Client: My target is an excisionase. Where does my nanobody sit on it?

Consultant: On a mostly helical surface, where leucines and a phenylalanine lie among charged side chains and neighbouring loops. Every structure and outcome here is computed, and rankings reflect predicted interface scores, not measured affinities.

Client: The target sequence is: MPKAEIIYRPANQSEKATYGDYAHLCQIWEGLTVGTAKGWAAEMREHPDFRQFIDNPTHRIVFVNYEGFRLFVKWKSRNRYRPKKETLAEMLENIKREKQLGV

The starting nanobody is: QVQLVESGGALVQPGGSLRLSCAASGFTSGLYLISWYRQAPGKEREWVAAIVSLVGSTSYEDSVKGRFTISRDDARNTVYLQMNSLKPEDTAVYYCARTDLPPLGTYDYWGQGTQVTVSS

The two are predicted to dock like this:
Amino acid sequence: MPKAEIIYRPANQSEKATYGDYAHLCQIWEGLTVGTAKGWAAEMREHPDFRQFIDNPTHRIVFVNYEGFRLFVKWKSRNRYRPKKETLAEMLENIKREKQLGV
Amino acid sequence: QVQLVESGGALVQPGGSLRLSCAASGFTSGLYLISWYRQAPGKEREWVAAIVSLVGSTSYEDSVKGRFTISRDDARNTVYLQMNSLKPEDTAVYYCARTDLPPLGTYDYWGQGTQVTVSS
């Protein structure tokens, strides 16, 4: 299993959901390459719960919702070895319940 | 200030239908989770269904799958729970709850509840 160390480093995150291109994602996510960001965006486009976070008005212009991408990264981590993948709503509800149980 | 108000609870016969509403006020827009919970007398509160803002991703507790549908109307800032094929075991006070997702916060907000009674 490859061990990629990608760390979320928001410097001064605004209160609103915002979009950025792959270069901006790599500024926020230490260790993320443009190649990986493109690959994960392609996965997001194929997933019904995540495709709305990616907008490509042209093939050369991409807008990635930063919060949507962050949720996708968490979803990948939680679901890498699950035989039945969580939906986004399931993941968020499960995380919420796990917090209420003190873990 | 911030409020969630449930409505639509009623007395209904088995096999009937109801639509519950959860109207929100005082909240900012953004990415959040709205969940429905229910609590029958003498029982613990249990999760029923959830929907994610913006995306519309949903999740349902196994016993309500295929009978209940959660949906949202962004223009009215309202989430609905359509309950079909109601059974006596669905009798409970139904609550909506909202969890704001990072970076906005981690707190749950709860409504006061609406009573659903399914009896012949």

Both are numbered sequentially, without an antibody scheme. What does the binder mutation L101W do?

Consultant: It is predicted to be harmless, but no improvement. In CDR3, L101 rests against target L92. Tryptophan also reaches target L71, yet the added contact earns nothing, so the start remains the running best.

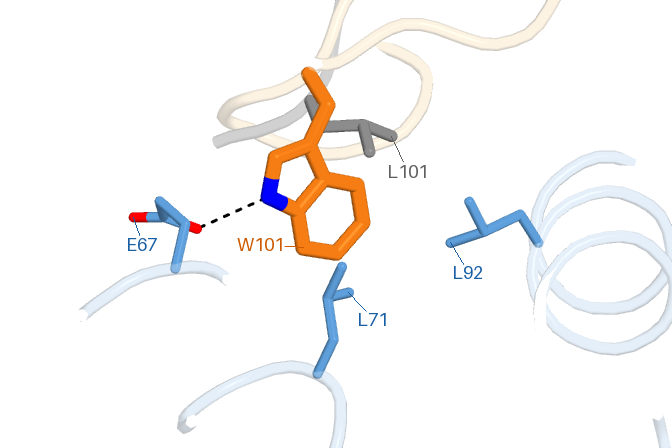
L101W is shown with the old side chain in gray, the new in orange, and target E67, L71 and L92 in blue. These views use one predicted model apiece and draw its polar contacts as dashes; the text goes by what most predictions agree on, which may be fewer bonds.

Client: What about S57R+L104F?

Consultant: It ranks far lower. S57 in CDR2 hydrogen-bonds to target D49 and the backbone of target L88 and A89, while binder L104 has no stable contact. The variant cannot be placed reliably. Arginine may be too long for the serine's niche, though this step doesn't separate the mutations.

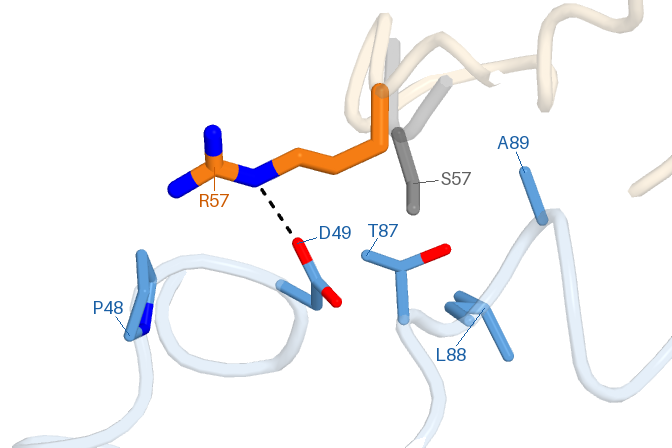
S57R is shown near target P48, D49, T87, L88 and A89.

Client: And P103G?

Consultant: That is expected to help, and it becomes the running best. The CDR3 proline's contact with target E67 disappears, while framework W47 gains a hydrogen bond to target E93. Glycine makes no lasting contact itself, so its flexibility may let the binder settle better.

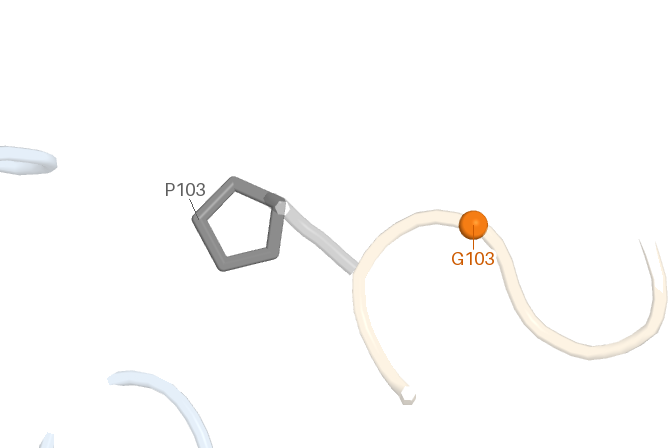
P103G is shown with the old binder laid onto the new pose.

Client: How does T58N+S59R fare on that background?

Consultant: It is far inferior by the score. Binder T58 bonds through its backbone to target T87, and S59 lies against target A89 and E90. No dependable pose emerges for the variant, so crowding by arginine is only a guess.

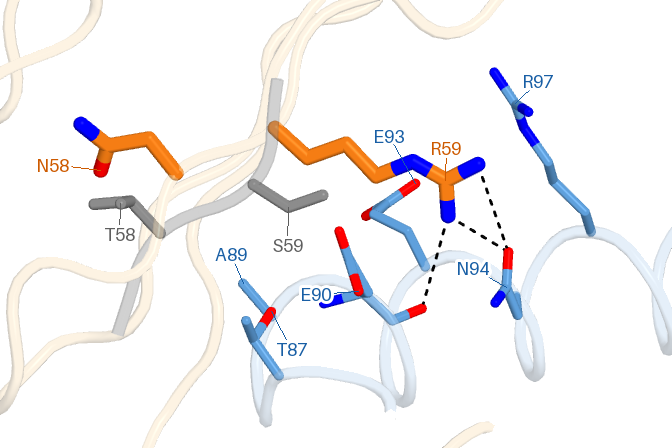
T58N+S59R is shown with target T87, A89, E90, E93, N94 and R97.

Client: What happens with L31K+V55H+L104E?

Consultant: It is predicted to weaken binding greatly. Binder L31 and V55 both touch target F53, and in the running best L104 lies against target K74 and I95. The new contacts are uncertain, but making three hydrophobic side chains polar or charged plausibly spoils that packing.

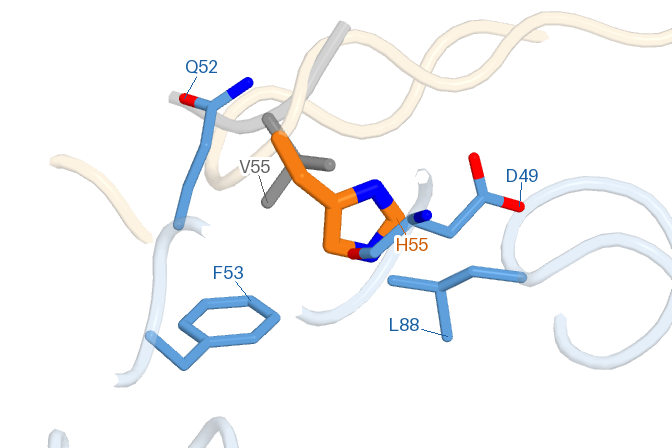
V55H is laid onto the earlier pose beside target D49, Q52, F53 and L88.

Client: And S57R+T99I?

Consultant: This step ranks far lower, with no trustworthy pose. It removes both the S57 hydroxyl and that of binder T99, which hydrogen-bonds to target K96. S57R has now appeared in two poor variants, although never alone.

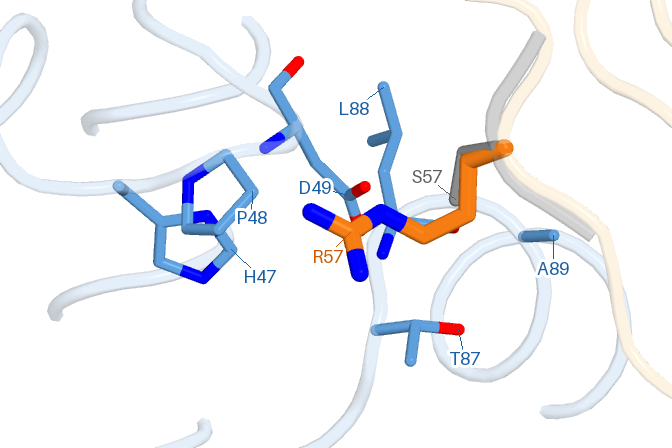
S57R is laid onto the earlier pose near target H47, P48, D49, T87, L88 and A89.

Client: What about L31M+S57M?

Consultant: It is expected to hurt badly, and the binder's placement is unresolved. Methionine could plausibly stand in for leucine against target F53, but it cannot reproduce serine's hydrogen bonds, so I suspect position 57 more.

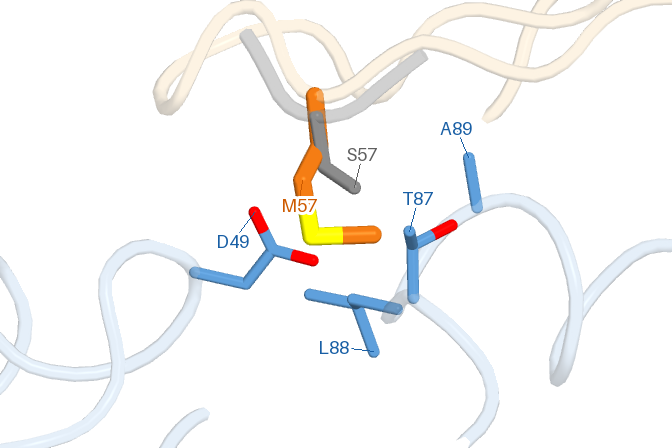
S57M is laid onto the earlier pose among target D49, T87, L88 and A89.

Client: How about S57E+T58L+D108G?

Consultant: By the score, it is far inferior. Binder D108 forms a salt bridge with target K96, which glycine cannot make, and glutamate at 57 would bring a negative charge near target D49. Either could matter, but there is no credible pose to consult.

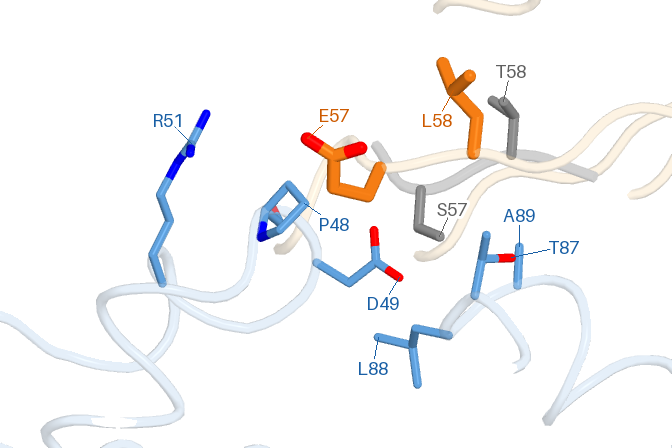
S57E+T58L is shown with target P48, D49, R51, T87, L88 and A89.

Client: What does V52Y do?

Consultant: It is predicted to be very harmful. V52 in CDR2 nestles against target L88 and A89, a nonpolar setting that suits valine. The tyrosine variant has no reliable placement, so contacts don't explain the drop.

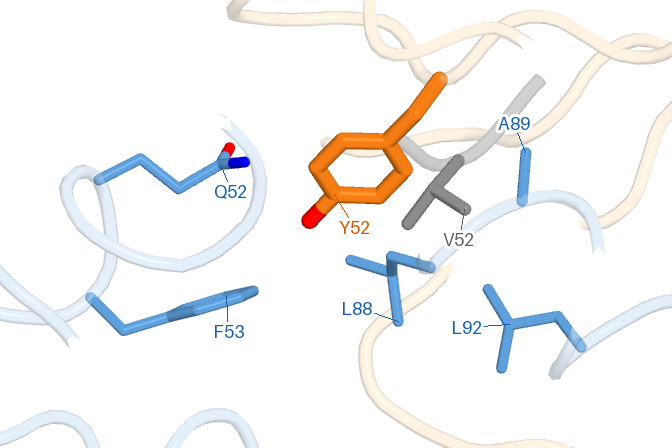
V52Y is shown beside target Q52, F53, L88, A89 and L92.

Client: And L31W+L33Y+T99W?

Consultant: That ranks far lower. In CDR1, L31 meets target F53 and L33 meets target L92 and E93, while binder T99 bonds to target K96. Three aromatic rings may overfill this space, though their positions are uncertain.

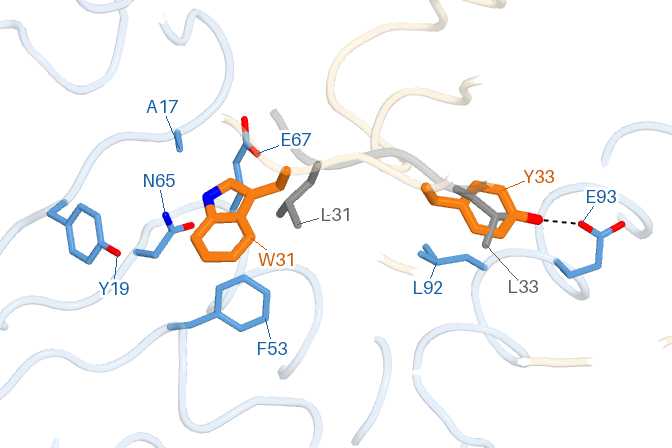
L31W+L33Y is shown with target residues including F53, N65, E67, L92 and E93.

Client: What about S35W?

Consultant: A large weakening of binding is predicted, with no convincing pose. Binder S35 hydrogen-bonds to target E93. Tryptophan removes the hydroxyl and probably needs more room than is available.

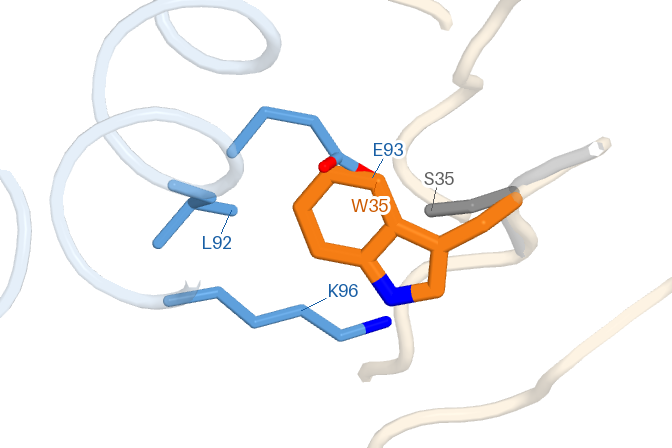
S35W is laid onto the earlier pose near target L92, E93 and K96.

Client: And S57I?

Consultant: It is expected to hurt severely. The new contacts are unknown, but this step isolates position 57. Isoleucine's branched side chain cannot hydrogen-bond to target D49 or the nearby backbone, which suggests that serine's small size and hydroxyl matter.

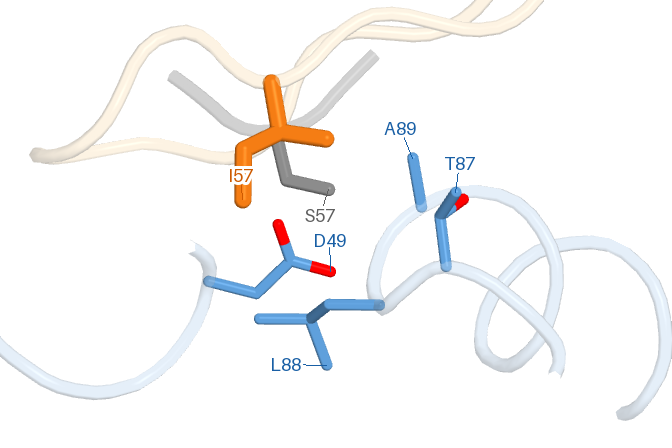
S57I is shown with target D49, T87, L88 and A89.

Client: How does L33Q+V52I+V55S do?

Consultant: It is far inferior by the score. The original side chains cover a patch including target F53, L88 and L92. Two become polar and one grows, which may disrupt that cover, but the pose is too uncertain to assign blame.

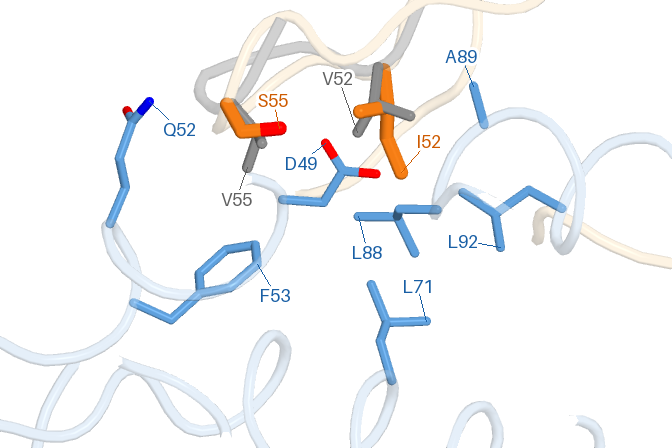
V52I+V55S is laid onto the earlier pose near target D49, Q52, F53, L71, L88, A89 and L92.

Client: What about V52W+L54I?

Consultant: It ranks higher and becomes the running best. Binder W52 keeps target L88, leaves A89 and reaches Q52 and L92, while I54, like the leucine before it, only grazes target Q52. The pose shifts: binder L33 moves from target L92 and E93 to A89, and S35 loses its bond to target E93. Binder L31 and Y37 gain packing against target Q52 and E93, respectively.

Tryptophan's broad ring may be responsible, though neither mutation is isolated. Bulk alone now looks an unlikely explanation for V52Y.

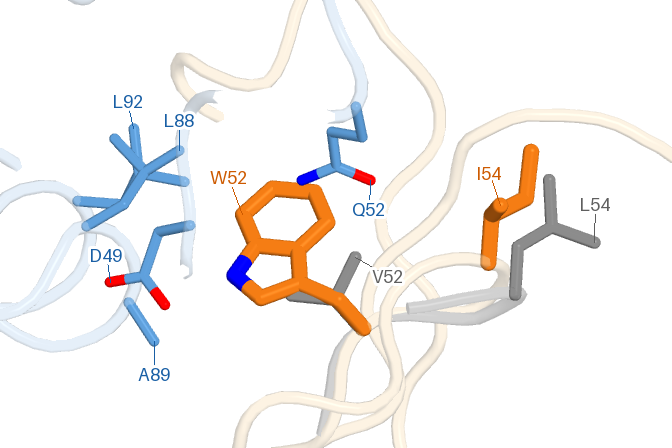
V52W+L54I is shown near target D49, Q52, L88, A89 and L92, with the old binder laid onto the new pose.

Client: And V55S from there?

Consultant: It is predicted to be harmful, so it isn't kept. In this pose, binder V55 leans on target R51 and Q52. Serine touches and hydrogen-bonds to Q52 but loses R51, and the new bonds apparently don't repay the lost packing.

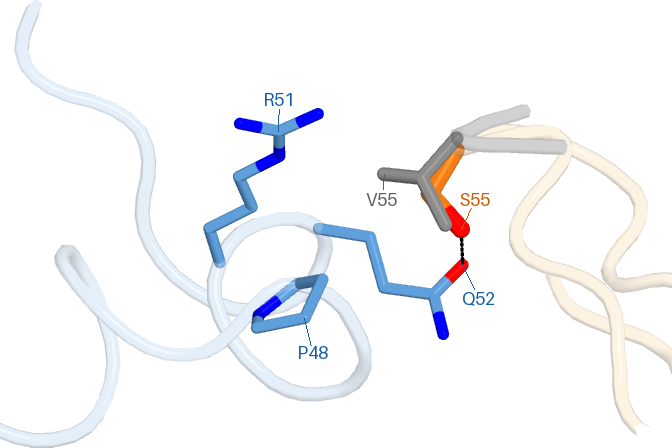
V55S is shown beside target P48, R51 and Q52.

Client: What does W52V+V55S+P102R do?

Consultant: It is superior by the score and takes over as the running best. The pose shifts again, with the restored V52 against target L88, A89 and L92. Binder S55 gives up valine's contacts with target R51 and Q52, instead bonding to the backbone of target D49 and touching F53.

Binder R102 keeps proline's contact with target E67 and adds a backbone hydrogen bond to target R70. Its charge may suit that glutamate, although no salt bridge is modelled. Binder L31 trades target Q52 for E67 and L71, and L33 returns to target L92. Serine at 55 may suit this pose better, or the other mutations may outweigh its cost.

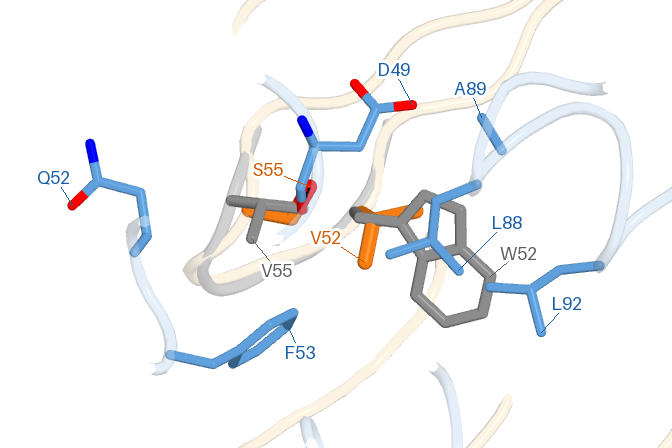
W52V+V55S is shown near target D49, Q52, F53, L88, A89 and L92, with the old binder laid onto the new pose.

Client: Which design is best overall?

Consultant: That one, which carries L54I+V55S+P102R+P103G. It ranks far higher than the start, and its interface is confidently predicted.

Its sequence is: QVQLVESGGALVQPGGSLRLSCAASGFTSGLYLISWYRQAPGKEREWVAAIVSISGSTSYEDSVKGRFTISRDDARNTVYLQMNSLKPEDTAVYYCARTDLRGLGTYDYWGQGTQVTVSS

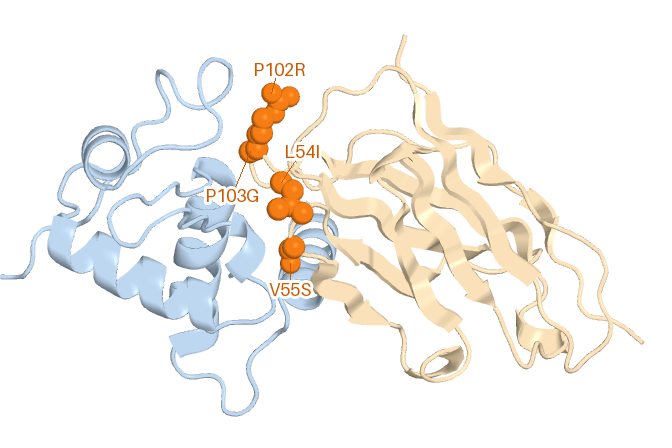
The whole complex is shown with the target in pale blue, the binder in pale orange, and side chains differing from the start as orange spheres.

Client: So what does this target want from a binder?

Consultant: The predictions favor hydrophobic packing held in place by hydrogen bonds. Binder L31, L33, V52, I54 and L101 cover target F53, L71, L88, A89 and L92. Serine at binder 57 links target D49 to the backbone of L88 and A89, and every variant replacing it ranks far lower. Binder S35 and W47 offer hydrogen bonds to target E93, while Y37 and T99 bond to target K96. In CDR3, glycine is favored over proline at 103. Binder R102 and S55 are supported only in combination.

The predictions argue against tryptophan at binder 35, tyrosine at 52 and, less directly, making several packing residues polar or aromatic at once. Choices at binder 52 and 55 are best judged together, because their target partners change with the pose.